The target is a PIN domain-containing protein from Burkholderiales.

Target sequence: MNLQDTFVILDTCVLLKPRVSDVLMDLRAEKVFAAHWTENIDVEFLRNMQEVFGVSEAGAQNRLRAMKRRCPEWEVYMFSSDFSAVPKQVDAKDRHVAAAAIALRHAVDKDIEDDAPGASYDVILVTDNVKDLAKNQMAKLGVRVLRSGAFLNEVYTAEPEATTRAVLQAAKDLKTPPYTVAELLHALREQGATTLVAQMSKALAVKPVERERMPKATA

Starting binder: MKFDIRDTDSTLLDFFDSEEIADILLDYLNWLLNEDGEDAYIYNKKTGVAVKLTKDGELYFAKKK

Predicted complex (target, then binder):
Amino acid sequence: MNLQDTFVILDTCVLLKPRVSDVLMDLRAEKVFAAHWTENIDVEFLRNMQEVFGVSEAGAQNRLRAMKRRCPEWEVYMFSSDFSAVPKQVDAKDRHVAAAAIALRHAVDKDIEDDAPGASYDVILVTDNVKDLAKNQMAKLGVRVLRSGAFLNEVYTAEPEATTRAVLQAAKDLKTPPYTVAELLHALREQGATTLVAQMSKALAVKPVERERMPKATA
Amino acid sequence: MKFDIRDTDSTLLDFFDSEEIADILLDYLNWLLNEDGEDAYIYNKKTGVAVKLTKDGELYFAKKK
């Protein structure tokens, strides 16, 4: 699993979860996969940051910019043909996400024709809205649809040392207060990364521990 | 904006219907604080809730209504 054989679309719901997106950005920095999204996903991310979480536009833009610095070549361009290829079983609100993954599949297939005869490449749509994306129909188009936790389990199985480094680094990236590895492992287990967490907990001799969510309020 | 801090024992869950939303919100407060090196603020216009995280890790809540 590397930049040349594994290509992912990160859906808005995945990018919005810092405990998950920080790990994914550090995995990208380890060159375990190539990470991509679209301008449409940017718009959804900025809207949700402001409307759901109350982050200022400037704060939301700063977070988005920080993620883009970790993902060279993040942007996928979609064409009308990519939208036309979306299975009709995909919910209307998610059609642009499916189209992004199809566009990525097309771009990868063009590169395979030129450079890697007989090789097979993975194009993965990482999203927690799997039921809305017609997983079986997308698979017929060469796009695997995975939940973030299931994707992290596959990444750990393929690249356990790189994934361990990425998780350790992500725990340090939130500094006030920093996550412990035990707390980050607990959060990843809640996202369904059960294989990753079980094996890393054993390898590091660390037990997952729920982070204290809410410091005591004061006047 | 003017904050009205009336319940100092409140948690994020008292103001939000989802544990997941509250967790993400706290993560973004921490991230903002780390980026700016200053007390972090968010304000949700739909709920009217303001949240502050201080450098000392203290969490303050206000509801404007």

All structures and binding outcomes here are computed predictions, not measurements.

Problem: Is the starting binder improved by Asp27Pro?

Solution: It appears not; predicted binding worsens sharply. Asp27, in the binder's second helix, forms a salt bridge with target Arg19, hydrogen-bonds to Tyr179 and rests against Pro18. The variant cannot be placed reliably, plausibly because proline both removes the charge and disrupts the helix. The starting binder remains the current lead.

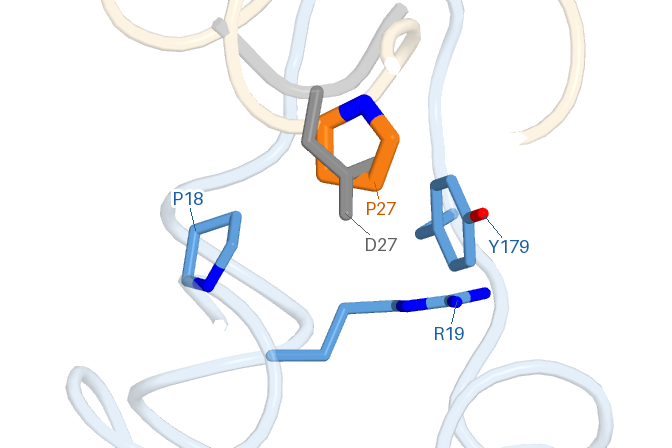
Asp27Pro, with the old side chain gray, the new one orange, and target Pro18, Arg19 and Tyr179 blue. Each close-up shows one of several predicted models, with close polar atoms joined by dashes; the text follows the consensus of the predictions, so the two can differ.

Problem: Can I order Asn44Arg without worrying about losing binding?

Solution: Yes, binding is predicted to improve. In the binder's first strand, either residue hydrogen-bonds to the backbone of target Val52. Elsewhere, binder Asn34 gains a hydrogen bond to the backbone of target Asp173, while binder Asp27 loses its bond to Tyr179. This exchange does not clearly explain the gain. Asn44Arg is carried forward.

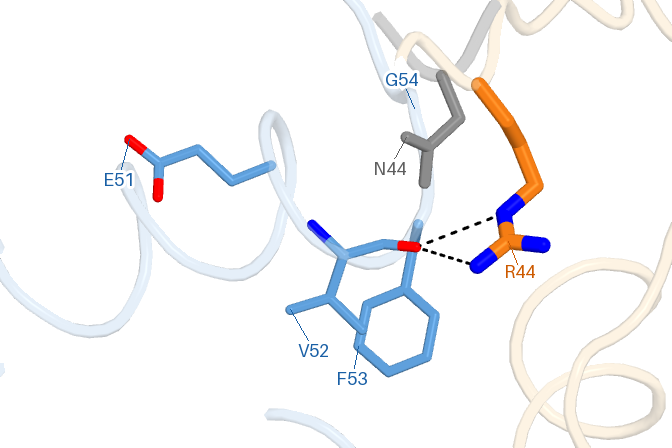
Asn44Arg beside target Glu51, Val52, Phe53 and Gly54.

Problem: Does Ile21Gln reduce binding to the target?

Solution: No, predicted binding holds. Both side chains lie against target Phe53 from the second helix, suggesting that glutamine's methylene groups can stand in for isoleucine. Other contacts come and go, and the current lead keeps Ile21.

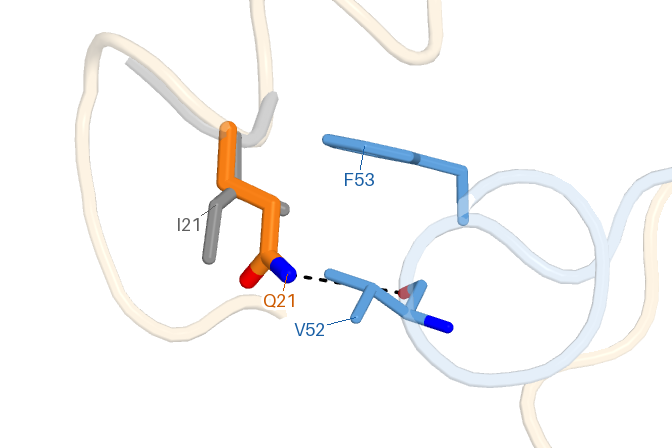
Ile21Gln with target Val52 and Phe53.

Problem: I'm tempted to drop Ser10Leu + Tyr43Phe + Arg44Asn from the panel. Would that mean missing a better binder?

Solution: No, drop it; modelled binding declines. Binder residue 43 keeps its backbone hydrogen bond with target Gly54, and Leu10, in the first helix, gains one with target Ala217. The restored Asn44, however, only grazes target Val52. Undoing the earlier gain may be the cost, but this trial does not separate the three changes.

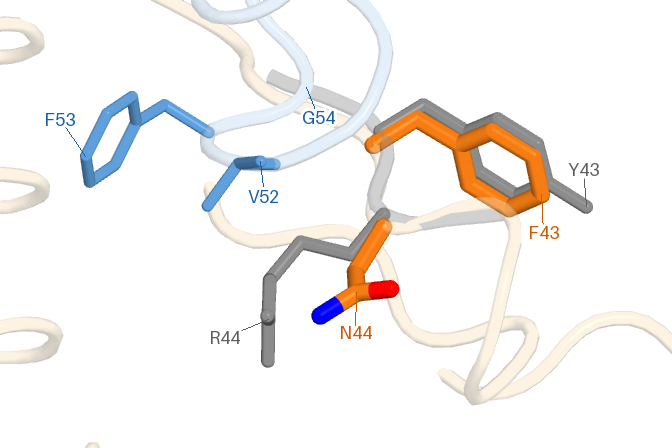
Arg44Asn + Tyr43Phe alongside target Val52, Phe53 and Gly54.

Problem: Is the current lead improved by Leu25Ala?

Solution: It appears so, and the predicted gain is large. Neither residue at this second-helix position makes much contact with target Phe53. With alanine, though, binder Phe16 settles against Phe53, Ile21 reaches target Val52, and Leu59 meets target Pro215. The smaller side chain may give its neighbours room to fit the hydrophobic surface. Leu25Ala joins Asn44Arg in the current lead.

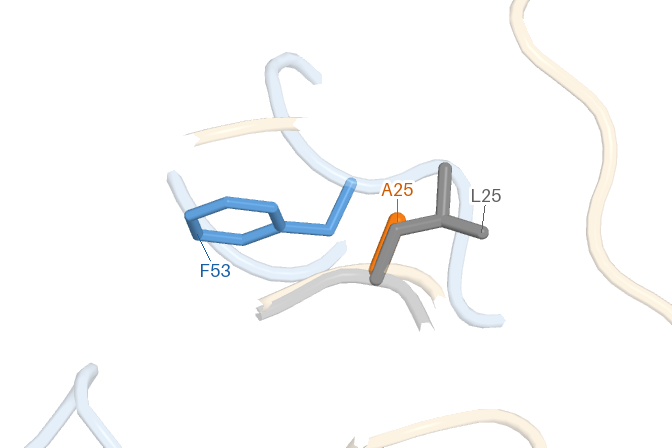
Leu25Ala near target Phe53.

Problem: Can I order Leu33His and expect to keep binding?

Solution: No, binding is predicted to drop. Leu33, in the second helix, leans on target Thr176. Histidine keeps that contact and adds a hydrogen bond, so the contacts do not explain the loss. One possibility is that stripping water from the polar ring costs more than the bond returns. Leu33 stays.

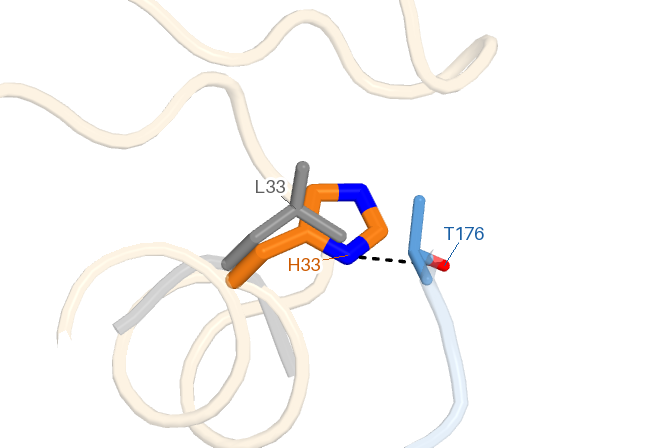
Leu33His next to target Thr176.

Problem: Does Ser10Leu + Ala22Tyr + Ala25Leu reduce binding?

Solution: Yes, it reduces predicted binding. Binder residue 10 loses its backbone hydrogen bond with target Ala217, and residue 22, in the second helix, switches from target Met214 to Arg213. Binder Phe16 and Ile21 give up the contacts with target Phe53 and Val52 that arrived with Ala25. This fits leucine crowding its neighbours again, although the other changes may contribute. None is kept.

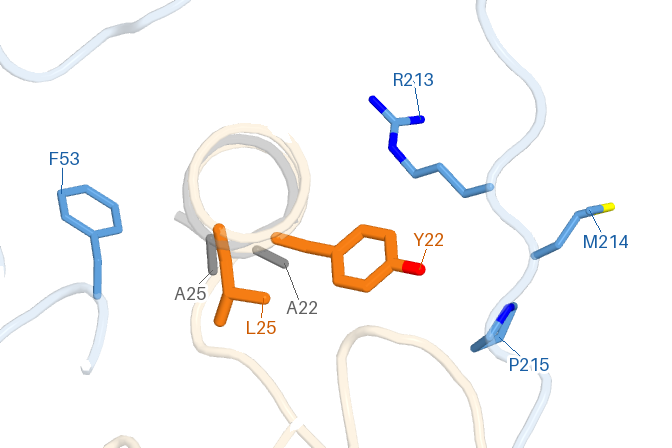
Ala22Tyr + Ala25Leu with target Phe53, Arg213, Met214 and Pro215.

Problem: If I leave Leu26Met off the panel, do I miss a better binder?

Solution: No, it is predicted to bind about the same. Leu26, in the second helix, only brushes target Arg213, whereas methionine lies against Met214. Meanwhile, binder Leu12 and Leu59 lose their contacts with target Met214 and Pro215, so gains and losses may cancel. The current lead stands.

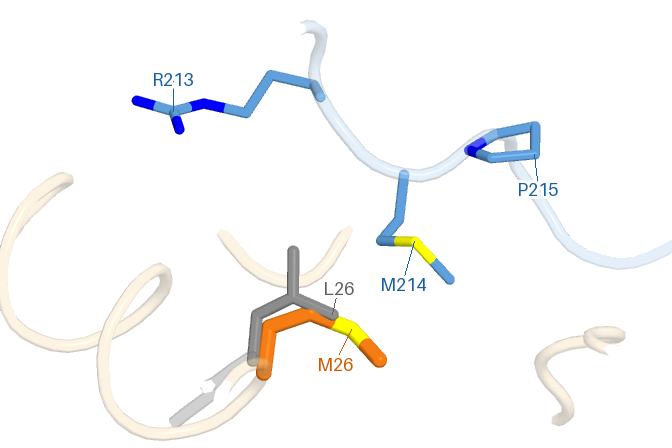
Leu26Met beside target Arg213, Met214 and Pro215.

Problem: Is the binder improved by Ile21Asn + Asn30Ile + Lys55Ile?

Solution: It appears not; computed binding hardly moves. Binder Asn21 retains target Phe53 but loses Val52. Further along the second helix, residue 30 trades target Leu174 and Thr176 for Pro177, while loop residue 55 stays at the fringe of Thr176. Position 21 again seems to tolerate a polar side chain, though the changes could offset one another. They are not adopted.

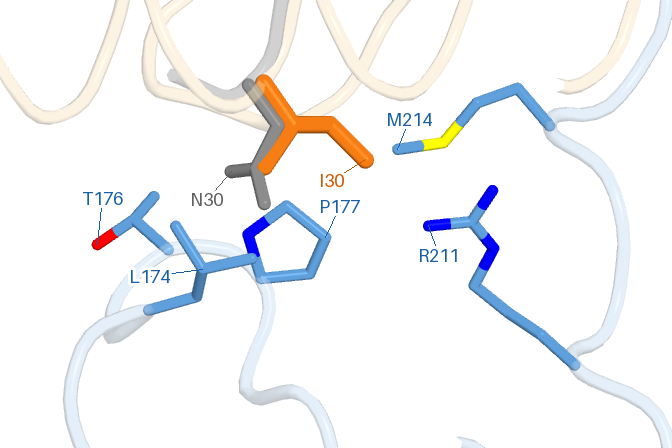
Asn30Ile among target Leu174, Thr176, Pro177, Arg211 and Met214.

Problem: Can I order Asp7Asn + Phe16Leu + Glu58Arg without sacrificing binding?

Solution: Yes, binding is expected to hold steady. In the binder's loops, Leu16 loses phenylalanine's contact with target Phe53, and Asn7 just skims Met214. Third-strand residue 58 gives up a faint contact with target Thr218. The Phe16 contact therefore looks dispensable, at least in this combination. The current lead is unchanged.

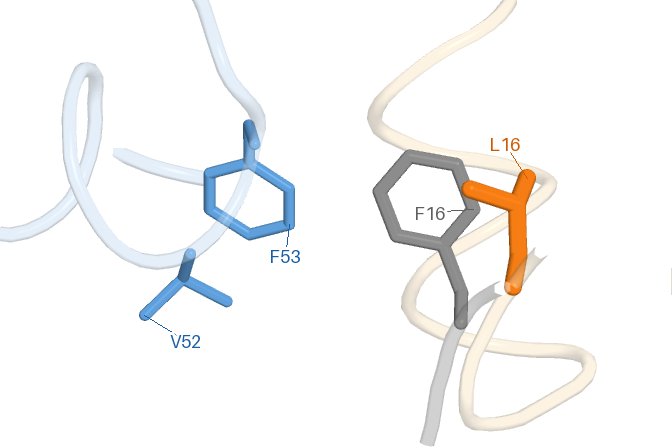
Phe16Leu near target Val52 and Phe53.

Problem: Does Ala22Val + Trp31Tyr + Leu59Glu weaken binding to the target?

Solution: Yes, predicted binding falls steeply. In the current lead, Ala22 touches target Met214, and Trp31, also in the second helix, covers target Asn62 and Arg63. Third-strand Leu59 rests on target Pro215 and shares a backbone hydrogen bond with Thr218. The variant yields no trustworthy complex, so its contacts are unknown. A smaller ring, a new charge beside proline or a β-branched residue in a helix could each be responsible. All are set aside.

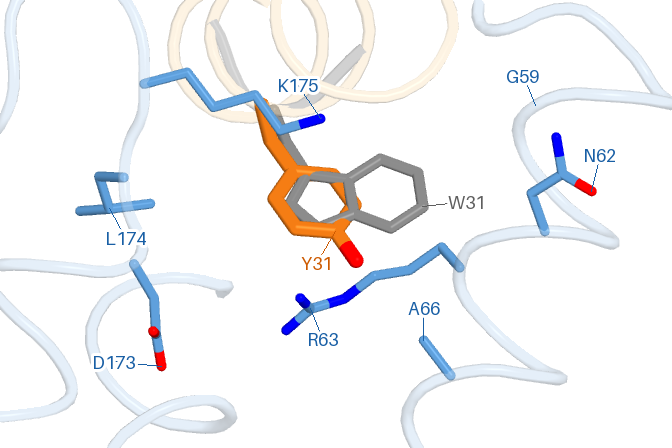
Trp31Tyr with target residues including Gly59, Asn62, Arg63 and Ala66.

Problem: I'm tempted to skip Arg6Gln + Asp7Pro + Lys55Ile. Would I miss a better binder?

Solution: Yes, keep it; it is predicted to bind better. Of these binder loop residues, only Pro7 makes a lasting contact, meeting target Met214 where aspartate had none. Binder Asp9 gains a salt bridge with target Arg213, Leu26 settles against that arginine, and Asp27 regains its bond to target Tyr179, while Phe16 leaves target Phe53. Proline may stiffen the loop and offer methionine a nonpolar partner, but its effect is not isolated. All three changes are carried forward.

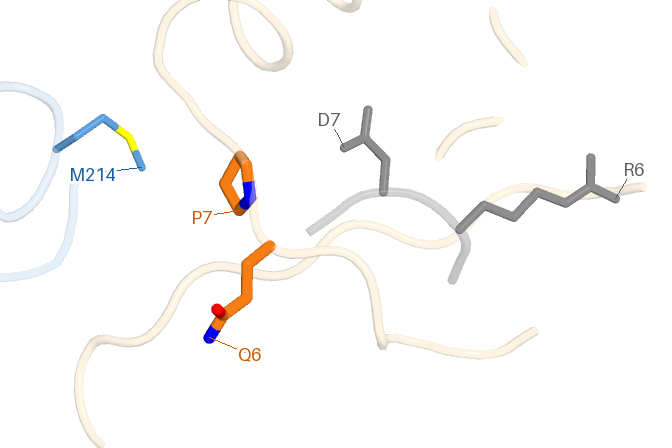
Arg6Gln + Asp7Pro near target Met214, with the old binder laid onto the new pose.

Problem: Is the current lead improved by Ile42Gln?

Solution: It appears not; modelled binding is far worse. Binder Ile42 sits against target Gly54 and Val55, right beside the backbone hydrogen bond linking the first strand to the target. With glutamine, no dependable binding arrangement emerges. A polar amide probably suits this close, nonpolar contact poorly. Ile42 is retained.

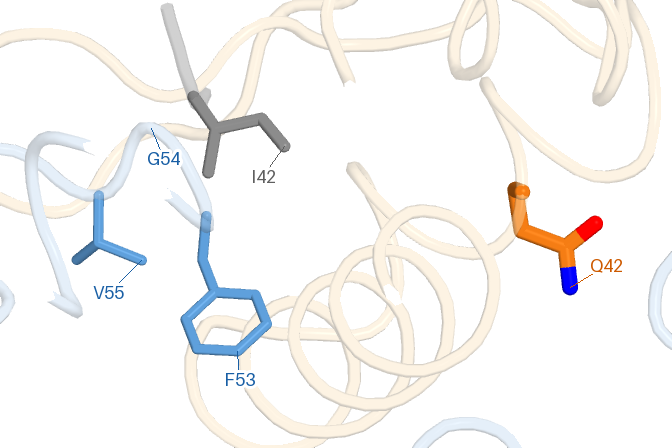
Ile42Gln laid onto the earlier design's pose, with target Phe53, Gly54 and Val55.

Problem: Can I order Leu12Trp + Ile24Trp + Leu33Thr without worrying about losing binding?

Solution: No, a large drop is predicted. Ile24, in the second helix, fits against target Pro18 and Phe53. Tryptophan there also reaches target Lys17, whose salt bridge with binder Glu20 disappears. First-helix residue 12 shifts from target Arg213 to Met214, binder Asp9 loses its salt bridge, and Thr33 scarcely reaches target Thr176. Added bulk may disturb the charge pairs, though no single change can be blamed. The current lead stands.

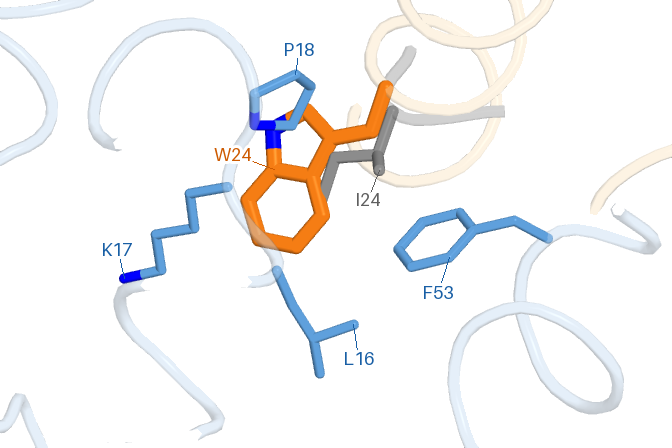
Ile24Trp with target Leu16, Lys17, Pro18 and Phe53.

Problem: Does Tyr28Phe + Trp31Tyr + Leu32Met reduce binding?

Solution: Yes, it greatly reduces predicted binding. All three lie in the second helix. Phe28 keeps most of tyrosine's contacts but lacks the hydroxyl that bonds to the backbone of target Leu16. Tyr31 retains target Arg63 but loses Asn62 and Ala66, and residue 32 moves from target Gly59 to Val55. The missing bond and smaller ring are plausible causes, although neither is tested alone. The changes are not kept.

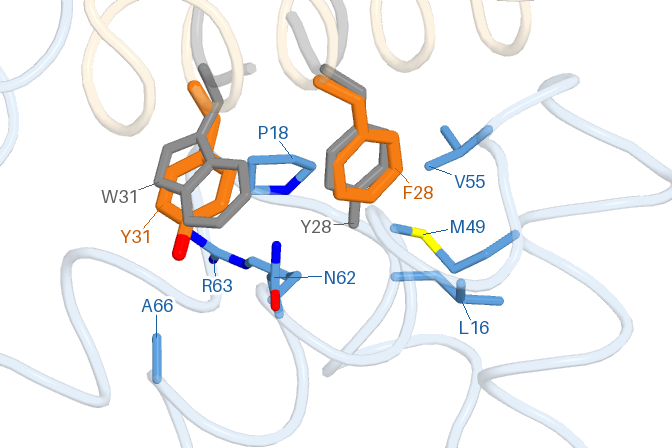
Tyr28Phe + Trp31Tyr among target Leu16, Pro18, Met49, Val55, Asn62, Arg63 and Ala66.

The best design overall carries Arg6Gln + Asp7Pro + Leu25Ala + Asn44Arg + Lys55Ile. It is predicted to bind far better than the starting binder, with a confidently modelled interface.

Final binder: MKFDIQPTDSTLLDFFDSEEIADIALDYLNWLLNEDGEDAYIYRKKTGVAVKLTIDGELYFAKKK

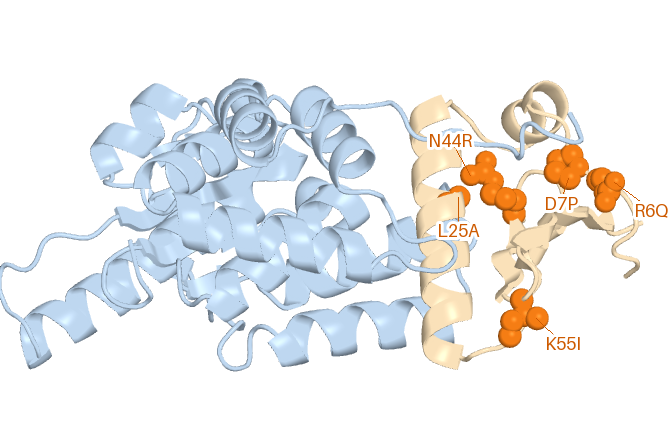
The final complex, with the target pale blue, the binder pale orange, and side chains that differ from the start as orange spheres.

Against this target, the predictions favor a binder whose second helix combines nonpolar contacts with charge pairs. Binder Ile24 meets target Pro18 and Phe53, Tyr28 adds an aromatic ring and a hydrogen bond to the backbone of target Leu16, and Trp31 spans target Asn62, Arg63 and Ala66. Acidic side chains at binder positions 9, 20, 23 and 27 pair with target Lys17, Arg19 and Arg213. Alanine is favored over leucine at binder position 25, and leucine over histidine at 33, while 21 and 26 are more forgiving.

In the binder's first strand, the predictions favor hydrophobic Ile42 and arginine at 44, flanking the backbone bond from residue 43 to target Gly54. Binder Pro7 against target Met214 belongs to a favorable combination. The clearest things to avoid are proline at 27 and polar glutamine at 42. Extra bulk at 24, loss of the hydroxyl at 28 and a smaller ring at 31 also look risky, though that evidence comes only from combined changes.